The starting design is an antibody Fv directed at the small ribosomal subunit protein bS6 from an unclassified member of the Actinomycetota. Its heavy chain sits against a target strand and the preceding loop, while its light chain reaches the neighboring helices. All structures and outcomes here come from computed predictions of the interface, and no affinity has been measured.

Target sequence: MNKYELMLMLHPETAEERQAEIQARLRSTIEDGKGTIIGLDDWGRRKLAYEIKGQTDGLYSVHTFSAGPETLAEVERQLGITDEVMRFMTTRPPVRSPKPE

Starting design: VH: EVQLQESGPSLVKPSQTLSLTCSVTGDSITVLKWSWIRKFPGNKLEYMGYINFGGTTYYHPSLKSRISITRDTSKNQYYLQLNSVTTEDTATYYCARSINGYWGQGTSVTVSS VL: DIVLTQSPATLSVTPGDSVSLSCRASQSVGSDLHWYQQKSHESPRLLIKYASRLHSGIPSRFSGSGSGTDFTLSINSVETEDFGMYFCQQVLQDPRTFGGGTKLEIK

Structure prediction before any mutation:
Amino acid sequence: MNKYELMLMLHPETAEERQAEIQARLRSTIEDGKGTIIGLDDWGRRKLAYEIKGQTDGLYSVHTFSAGPETLAEVERQLGITDEVMRFMTTRPPVRSPKPE
Amino acid sequence: EVQLQESGPSLVKPSQTLSLTCSVTGDSITVLKWSWIRKFPGNKLEYMGYINFGGTTYYHPSLKSRISITRDTSKNQYYLQLNSVTTEDTATYYCARSINGYWGQGTSVTVSS
Amino acid sequence: DIVLTQSPATLSVTPGDSVSLSCRASQSVGSDLHWYQQKSHESPRLLIKYASRLHSGIPSRFSGSGSGTDFTLSINSVETEDFGMYFCQQVLQDPRTFGGGTKLEIK
């Protein structure tokens, strides 16, 4: 089990109902694979992305979760076939350093 | 406006490689997925594969040994290459953005000796 | 692969008739099914997304219903411009697949 941060960018015209469906599938996949949802930073309060002005707008969220490698692969597979996904990127957050002496 | 346009040869000989270009305007091919789809005589549609925002590809299993989809992000173009064609590859070829139904006009390709 | 079976293969109707076209999936696709129209010498045109969501610019006489394995495209009062081929497509998993199509033709 590793901790991951998933940055997800959806097409700006994605309906709220469809956004909810995409998020629910993501959560279900993680939990079915024995992972744990740690957090969600939903930029919905800001509505549109702060990407470079005049380039591309999107609906952004950051999902923090723990999962095994097979579950991460399935999450990435599902996002890869989801047409509303403009981009996604999965990173491993920094490991917390031991307390310095 | 998003627009897609296919270009390439209309006649290819058996055993040769079919090469097509999709030129995209009004959207960046560095986001979403960009597909190749073909329609055979008799109106059967086959989803051949796509290239995604990160340059990762998916290919239909029946084509996996012969197909390549690539892109040039500086030209906003993506490409189909289908090796070792036979007469069964005769079809109309479309490029398409997978969201919101944007398709090119289609290009008819005949594979014949 | 998920097989989509469309029926009937051909529907012959008079303008003003209401019709229903069927698409059945070999396994559940949830609501991840689209409907396209294709007229002669044209590219496919997206009508319905996600089983029931009318695509922008599509006349309201088109509607979609169903989930899981059984889906229906309905056209209320067919107009002359509606004649052509209709295809369903599943987008749940790769390979994406299309149905064999239904031809809507004038009686």
């Amino acid at each position: 089990m590793n901790k991951y941060e998933l940055m997800l960018m959806l097409h700006p015209e994605t309906a709220e109902e469809r956004q909810a469906e995409i998020q629910a599938r993501l959560r279900s996949t993680i939990e079915d694979g024995k992972g744990t949802i740690i957090g969600l930073d939903d930029w919905g309060r800001r509505k549109l992305a702060y990407e470079i002005k005049g380039q591309t707008d999107g609906l952004y969220s950051v999902h923090t979760f723990s999962a095994g490698p097979e579950t991460l692969a399935e999450v990435e597979r599902q996002l890869g076939i989801t047409d509303e996904v403009m981009r996604f990127m999965t990173t491993r957050p920094p490991v917390r350093s031991p307390k310095p002496e | 406006e998003v627009q897609l346009q296919e270009s390439g040869p209309s006649l290819v000989k058996p055993s040769q490689t079919l090469s097509l270009t999709c030129s995209v305007t009004g959207d960046s091919i560095t986001v979403l997925k960009w597909s190749w789809i073909r329609k055979f005589p008799g109106n059967k549609l086959e989803y051949m594969g796509y290239i995604n925002f990160g340059g990762t590809t998916y290919y239909h299993p029946s084509l996996k040994s012969r197909i390549s989809i690539t892109r040039d992000t500086s030209k906003n173009q993506y490409y189909l290459q289908l090796n070792s064609v036979t007469t069964e590859d005769t079809a109309t070829y479309y490029c398409a953005r997978s969201i919101n139904g944007y398709w090119g006009q289609g290009t008819s390709v005949t594979v014949s000796s | 692969d998920i097989v989509l079976t469309q029926s009937p293969a051909t529907l012959s109707v008079t303008p003003g008739d209401s019709v229903s076209l069927s698409c059945r999936a070999s396994q559940s696709v949830g609501s991840d099914l689209h409907w396209y129209q294709q007229k002669s010498h044209e590219s496919p045109r997206l009508l319905i997304k996600y089983a029931s969501r009318l695509h922008s610019g599509i006349p309201s006489r088109f509607s979609g219903s169903g989930s899981g394995t059984d889906f229906t495209l309905s056209i209320n009062s067919v107009e002359t411009e509606d004649f052509g081929m209709y295809f369903c497509q599943q987008v749940l998993q790769d390979p994406r697949t299309f149905g064999g199509g239904t031809k809507l033709e004038i009686k």

Numbering is sequential along each chain. H: and L: mark the binder's heavy and light chains, and unprefixed residues belong to the target.

H:Val31, H:Leu32 and H:Phe53 cover the strand from Met86 to Phe88, with a backbone hydrogen bond joining H:Leu32 to Met86. H:Lys33 and L:Arg96 form salt bridges with Asp83 and hydrogen bonds to the nearby backbone, while H:Ile99 rests on His11, Asp83 and Glu84. L:Asp32, L:Tyr50 and L:Arg53 meet a charged patch that includes Glu17, Arg18 and Arg25. This design is the first lead, and each step modifies the current lead.

The first step combines H:F53V, L:Y50D and L:D94F, and the calculation disfavors it. In CDR-H2, valine only grazes the strand that phenylalanine covered. In CDR-L2, aspartate gains a salt bridge to Arg18 but puts negative charge beside Glu84, to which tyrosine was hydrogen-bonded. L:Phe94 scarcely reaches Ile81.

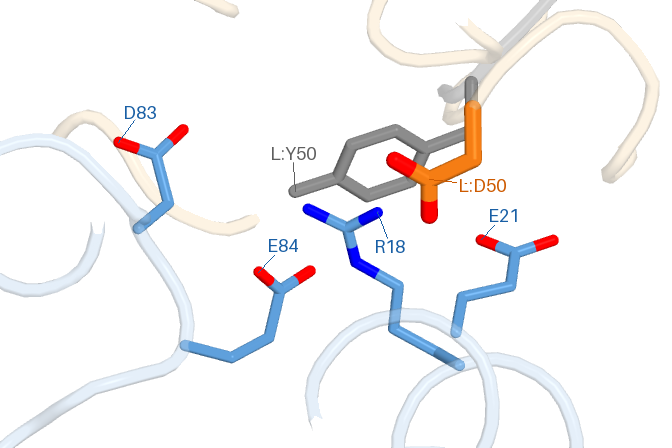
L:Y50D near Arg18, Glu21, Asp83 and Glu84, with the old side chain gray, the new one orange and target residues blue. The close-ups each come from a single predicted structure, whose polar contacts are dashed; the text follows the consensus of the predictions, so the two can differ.

Changing CDR-L3 with L:D94E and L:R96Q is disfavored. Glutamate rests on Ile81 as aspartate did, but neutral glutamine loses arginine's salt bridge to Asp83 and its bond to the Ile81 backbone, the likelier cause.

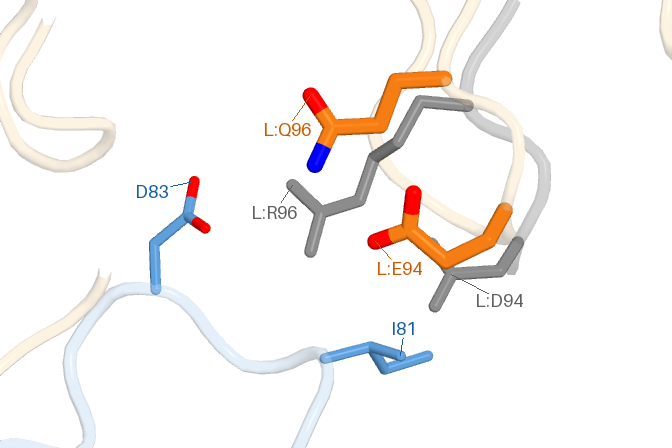
L:R96Q and L:D94E beside Ile81 and Asp83.

H:K33S with H:Y50Q leaves the prediction about level, and the lead stays. Serine in CDR-H1 gives up lysine's salt bridge and backbone bonds, while H:Gln50 remains marginal. New contacts may compensate, including a hydrogen bond from H:Asn52 to the Gly80 backbone and packing of H:Phe53 on Val85.

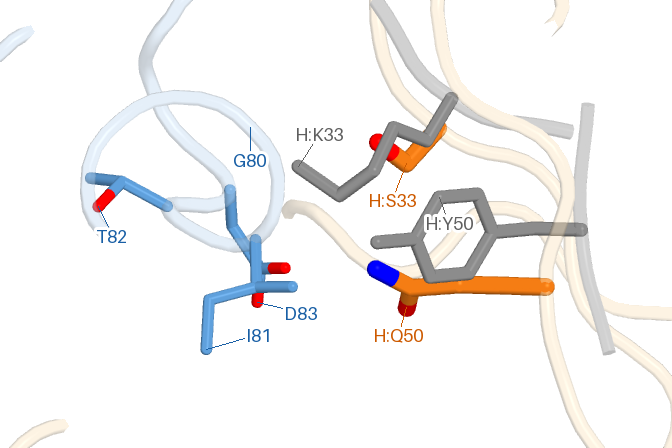
H:K33S and H:Y50Q near Gly80, Ile81, Thr82 and Asp83.

The calculation favors H:N52F with L:L92Y, and both are carried forward. Where asparagine had no steady contact, H:Phe52 lies against Met86, taking over that contact from H:Phe53. An aromatic ring suits methionine's nonpolar side chain, though the changes cannot be credited separately. L:Tyr92 stays peripheral, and L:Arg96 gains packing on Ile81.

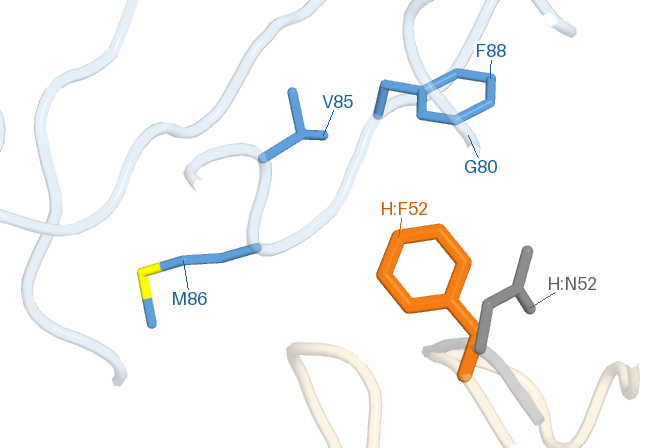
H:N52F among Gly80, Val85, Met86 and Phe88.

Together, H:R97S, L:Q93E and L:R96Q are strongly disfavored. Glutamine again loses arginine's hold on Asp83 and Ile81, and a new bond from L:His34 to Asp83 apparently cannot replace it. The other positions had little contact, although all three changes make the binder more negative near an acidic loop.

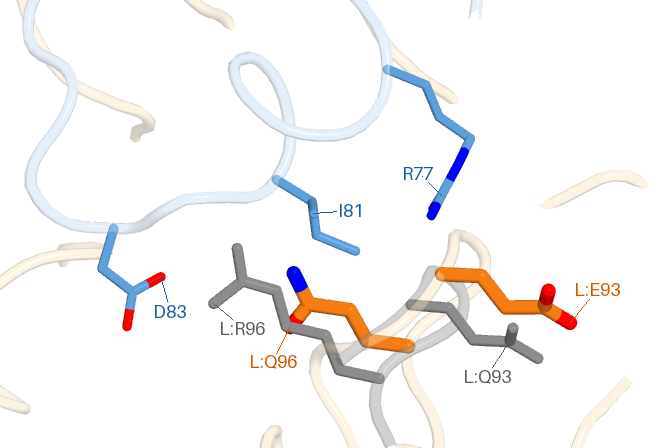
L:R96Q and L:Q93E with Arg77, Ile81 and Asp83.

Pairing H:F53Y with L:D32Y is disfavored by the calculation. H:Tyr53 keeps Arg87 but loses Phe88, perhaps because its hydroxyl fits poorly there. In CDR-L1, L:Tyr32 exchanges the Arg25 salt bridge for a hydrogen bond and packing, and CDR-L3 loses packing on Ile81.

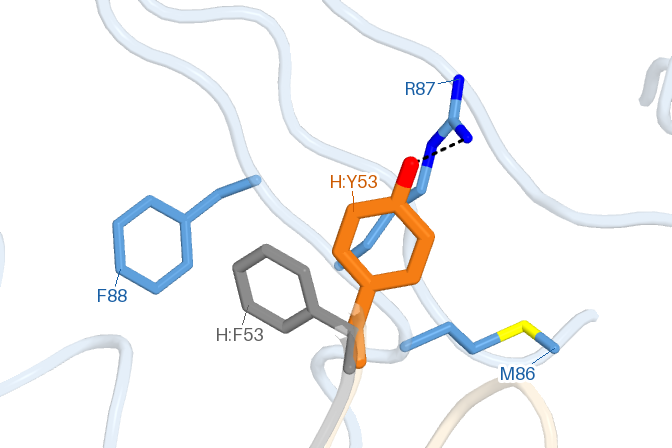
H:F53Y beside Met86, Arg87 and Phe88.

The calculation is indifferent to L:Y50F with L:Y92R, so neither is kept. Phenylalanine still lies against Arg18 but loses the Glu84 contact and tyrosine's hydrogen bonds, suggesting that the ring matters more than the hydroxyl. L:Arg92 brings like charge near Arg25 without evident net cost.

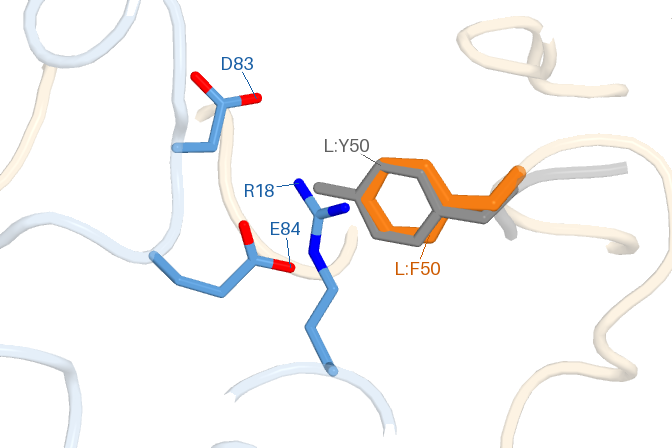
L:Y50F near Arg18, Asp83 and Glu84.

The step combining H:I99D, L:V91Q and L:Y92E is heavily disfavored. In CDR-H3, aspartate abandons isoleucine's packing on His11, Asp83 and Glu84, and is probably repelled by the acidic pair. L:Gln91 gains bonds to Asp83 and the Ile81 backbone, but H:Lys33 loses its salt bridge and L:Arg96 its grip on Ile81. L:Glu92 remains marginal.

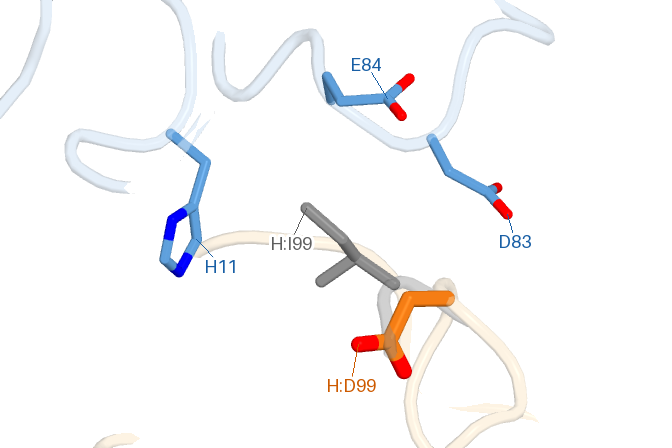
H:I99D facing His11, Asp83 and Glu84.

H:F52L, H:S98G and L:Y92R are neither favored nor disfavored as a set, and the lead is unchanged. Leucine settles on Gly80 while H:Phe53 returns to Met86, so the methionine stays covered. H:Gly98 only brushes Asp83, as serine did, and L:Arg92 again approaches Arg25.

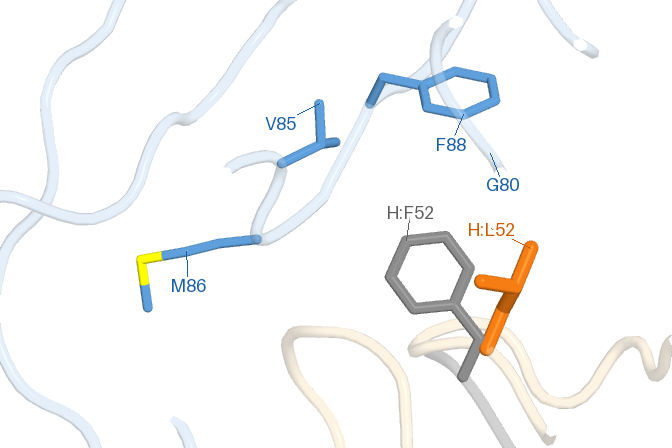
H:F52L among Gly80, Val85, Met86 and Phe88.

The calculation strongly disfavors H:F52H, H:F53L and L:R96W. No reliable pose emerges, so the new contacts cannot be read. The step replaces both phenylalanines on the strand and the arginine at Asp83, and any of these losses could contribute.

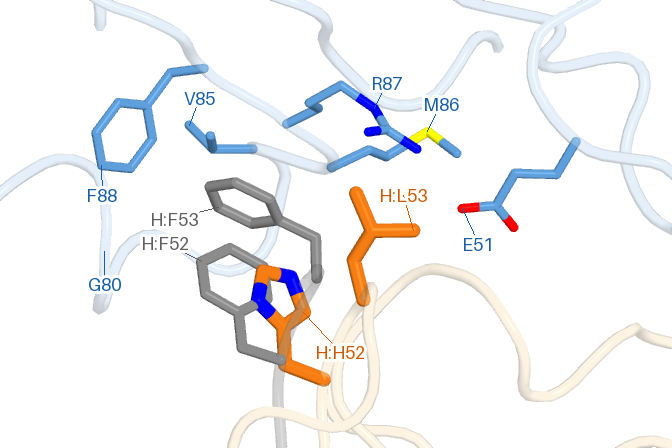
H:F53L and H:F52H shown with Glu51, Gly80 and Val85 through Phe88.

H:L32E with L:R53D is disfavored by a wide margin. The pose shifts, and glutamate hydrogen-bonds to His11 in place of leucine's packing and backbone bond at Met86. L:Asp53 turns a salt bridge with Glu21 into a like-charge encounter. Both acids appear poorly matched to their surroundings.

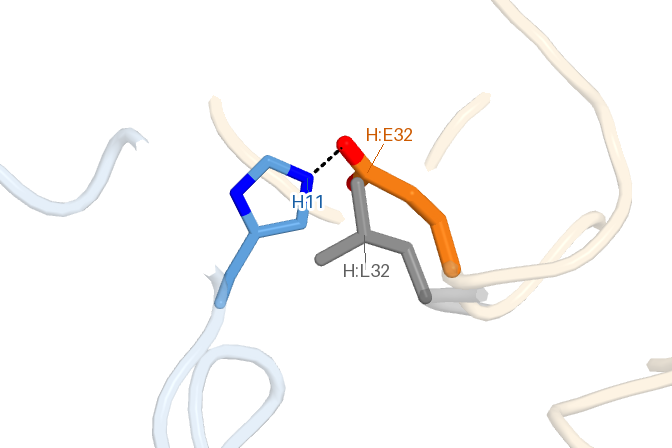
H:L32E beside His11, with the old binder laid onto the new pose.

Combining H:I99D with L:Y50N is strongly disfavored. Aspartate again loses the packing on the acidic loop, and the H:Lys33 salt bridge again disappears. Asparagine, shorter than tyrosine, hardly reaches Arg18 or Glu84, so Glu84 loses its packing partners from both chains.

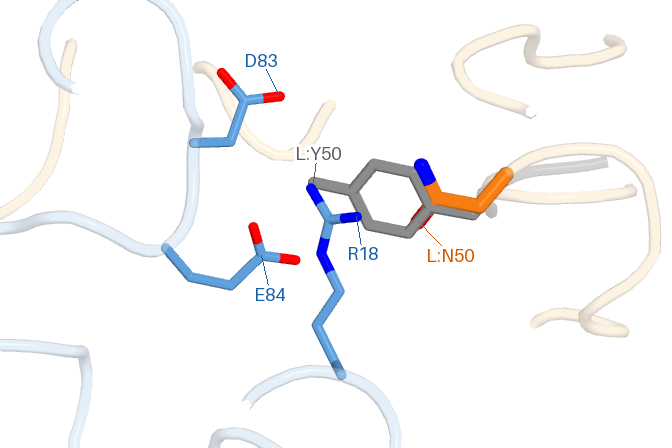
L:Y50N near Arg18, Asp83 and Glu84.

The calculation weighs heavily against H:F53V, L:Y50E and L:R96L. In a shifted pose, L:Glu50 forms salt bridges with Arg18 and Arg25, but L:Leu96 has no steady contact and H:Val53 leaves the strand for the target's Tyr50. The backbone bond to Met86 also goes. New charge pairs apparently do not repay the loss of the central contacts.

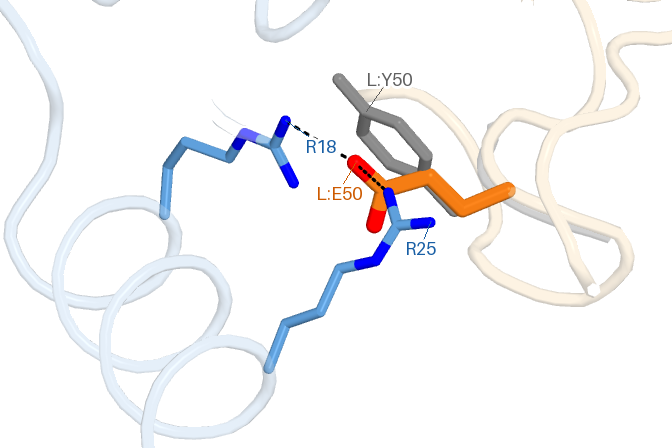
L:Y50E with Arg18 and Arg25, the old binder laid onto the new pose.

H:V31Y with H:S98F is disfavored. Tyrosine extends beyond Met86 to Leu48 and Thr56, while H:Phe98 adds little at Asp83. Meanwhile H:Leu32 loses its backbone bond and H:Lys33 its salt bridge, suggesting that the added bulk displaces CDR-H1.

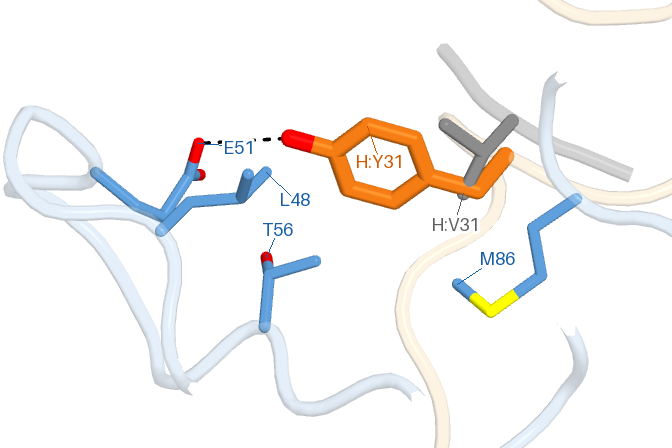
H:V31Y among Leu48, Glu51, Thr56 and Met86.

H:I99F, H:N100P and L:S31R are favored by the calculation and enter the lead. Phenylalanine covers the same His11, Asp83 and Glu84 as isoleucine, and the other two positions have no steady contact before or after. A broader nonpolar surface or a stiffer CDR-H3 could help, but the contacts do not explain the gain.

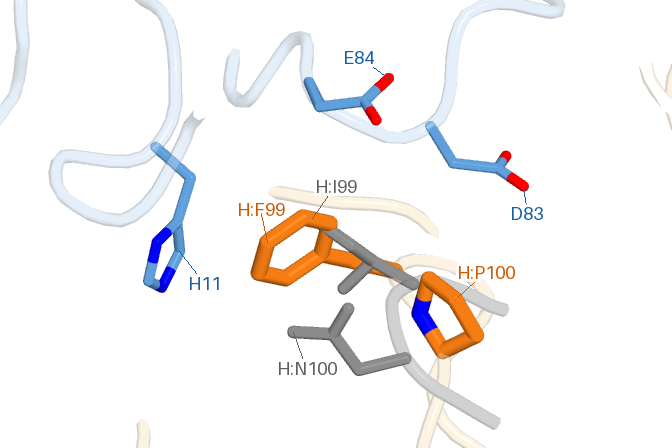
H:I99F and H:N100P near His11, Asp83 and Glu84.

The calculation disfavors H:V31Y, H:K33R and L:R53Y. H:Arg33 adds backbone bonds to Leu79 and Val85 but loses the Asp83 salt bridge. L:Tyr53 gives up the Glu17 salt bridge and hydrogen-bonds to Glu21, which L:Arg31 now also engages. H:Tyr31 reaches Thr56, and once more the H:Leu32 backbone bond is lost.

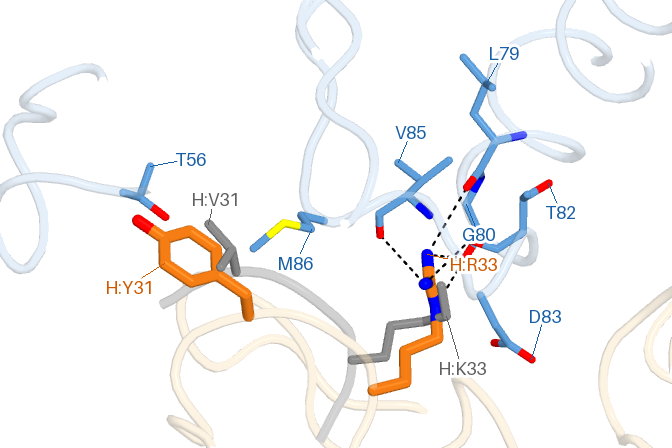
H:K33R and H:V31Y with Thr56, Leu79, Gly80, Thr82, Asp83, Val85 and Met86.

The best design overall therefore carries H:N52F, H:I99F, H:N100P, L:S31R and L:L92Y. The calculation favors it over the start and predicts its interface with confidence.

Final design: VH: EVQLQESGPSLVKPSQTLSLTCSVTGDSITVLKWSWIRKFPGNKLEYMGYIFFGGTTYYHPSLKSRISITRDTSKNQYYLQLNSVTTEDTATYYCARSFPGYWGQGTSVTVSS VL: DIVLTQSPATLSVTPGDSVSLSCRASQSVGRDLHWYQQKSHESPRLLIKYASRLHSGIPSRFSGSGSGTDFTLSINSVETEDFGMYFCQQVYQDPRTFGGGTKLEIK

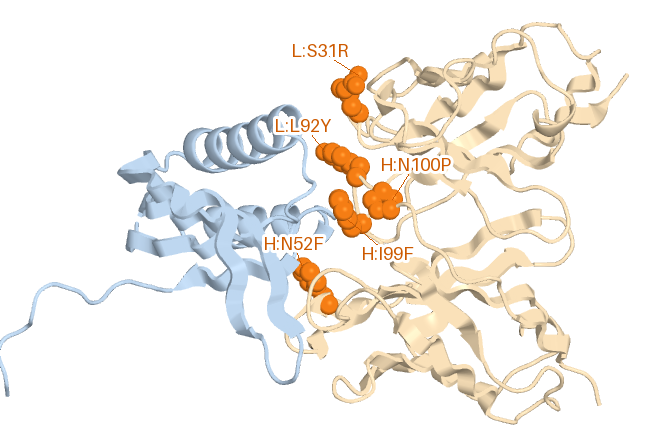
The final complex, with the target pale blue, the binder pale orange and side chains that differ from the start as orange spheres.

Because every step alters several residues, the preferences at individual positions remain inferences. Around Asp83, the predictions favor keeping L:Arg96, which pairs with the carboxylate and bonds to the Ile81 backbone; every step replacing it is disfavored. H:Lys33 serves the same loop, though serine is tolerated alongside H:Y50Q. Over His11, Asp83 and Glu84, they favor a sizable nonpolar residue, as in H:Phe99.

Along the strand, the predictions favor compact H:Val31, H:Leu32 with its backbone bond to Met86, and H:Phe53 on Arg87 and Phe88. Phenylalanine or leucine is acceptable at H:52, whose Met86 contact is not a steady feature of the final model. At the helices, they favor an aromatic ring at L:50 against Arg18, and complementary charges from L:Asp32 to Arg25 and L:Arg53 to Glu17. They disfavor acids facing Asp83 and Glu84, smaller residues at H:53, and added bulk or new polar contacts that come at the expense of the hold on Asp83 and Met86.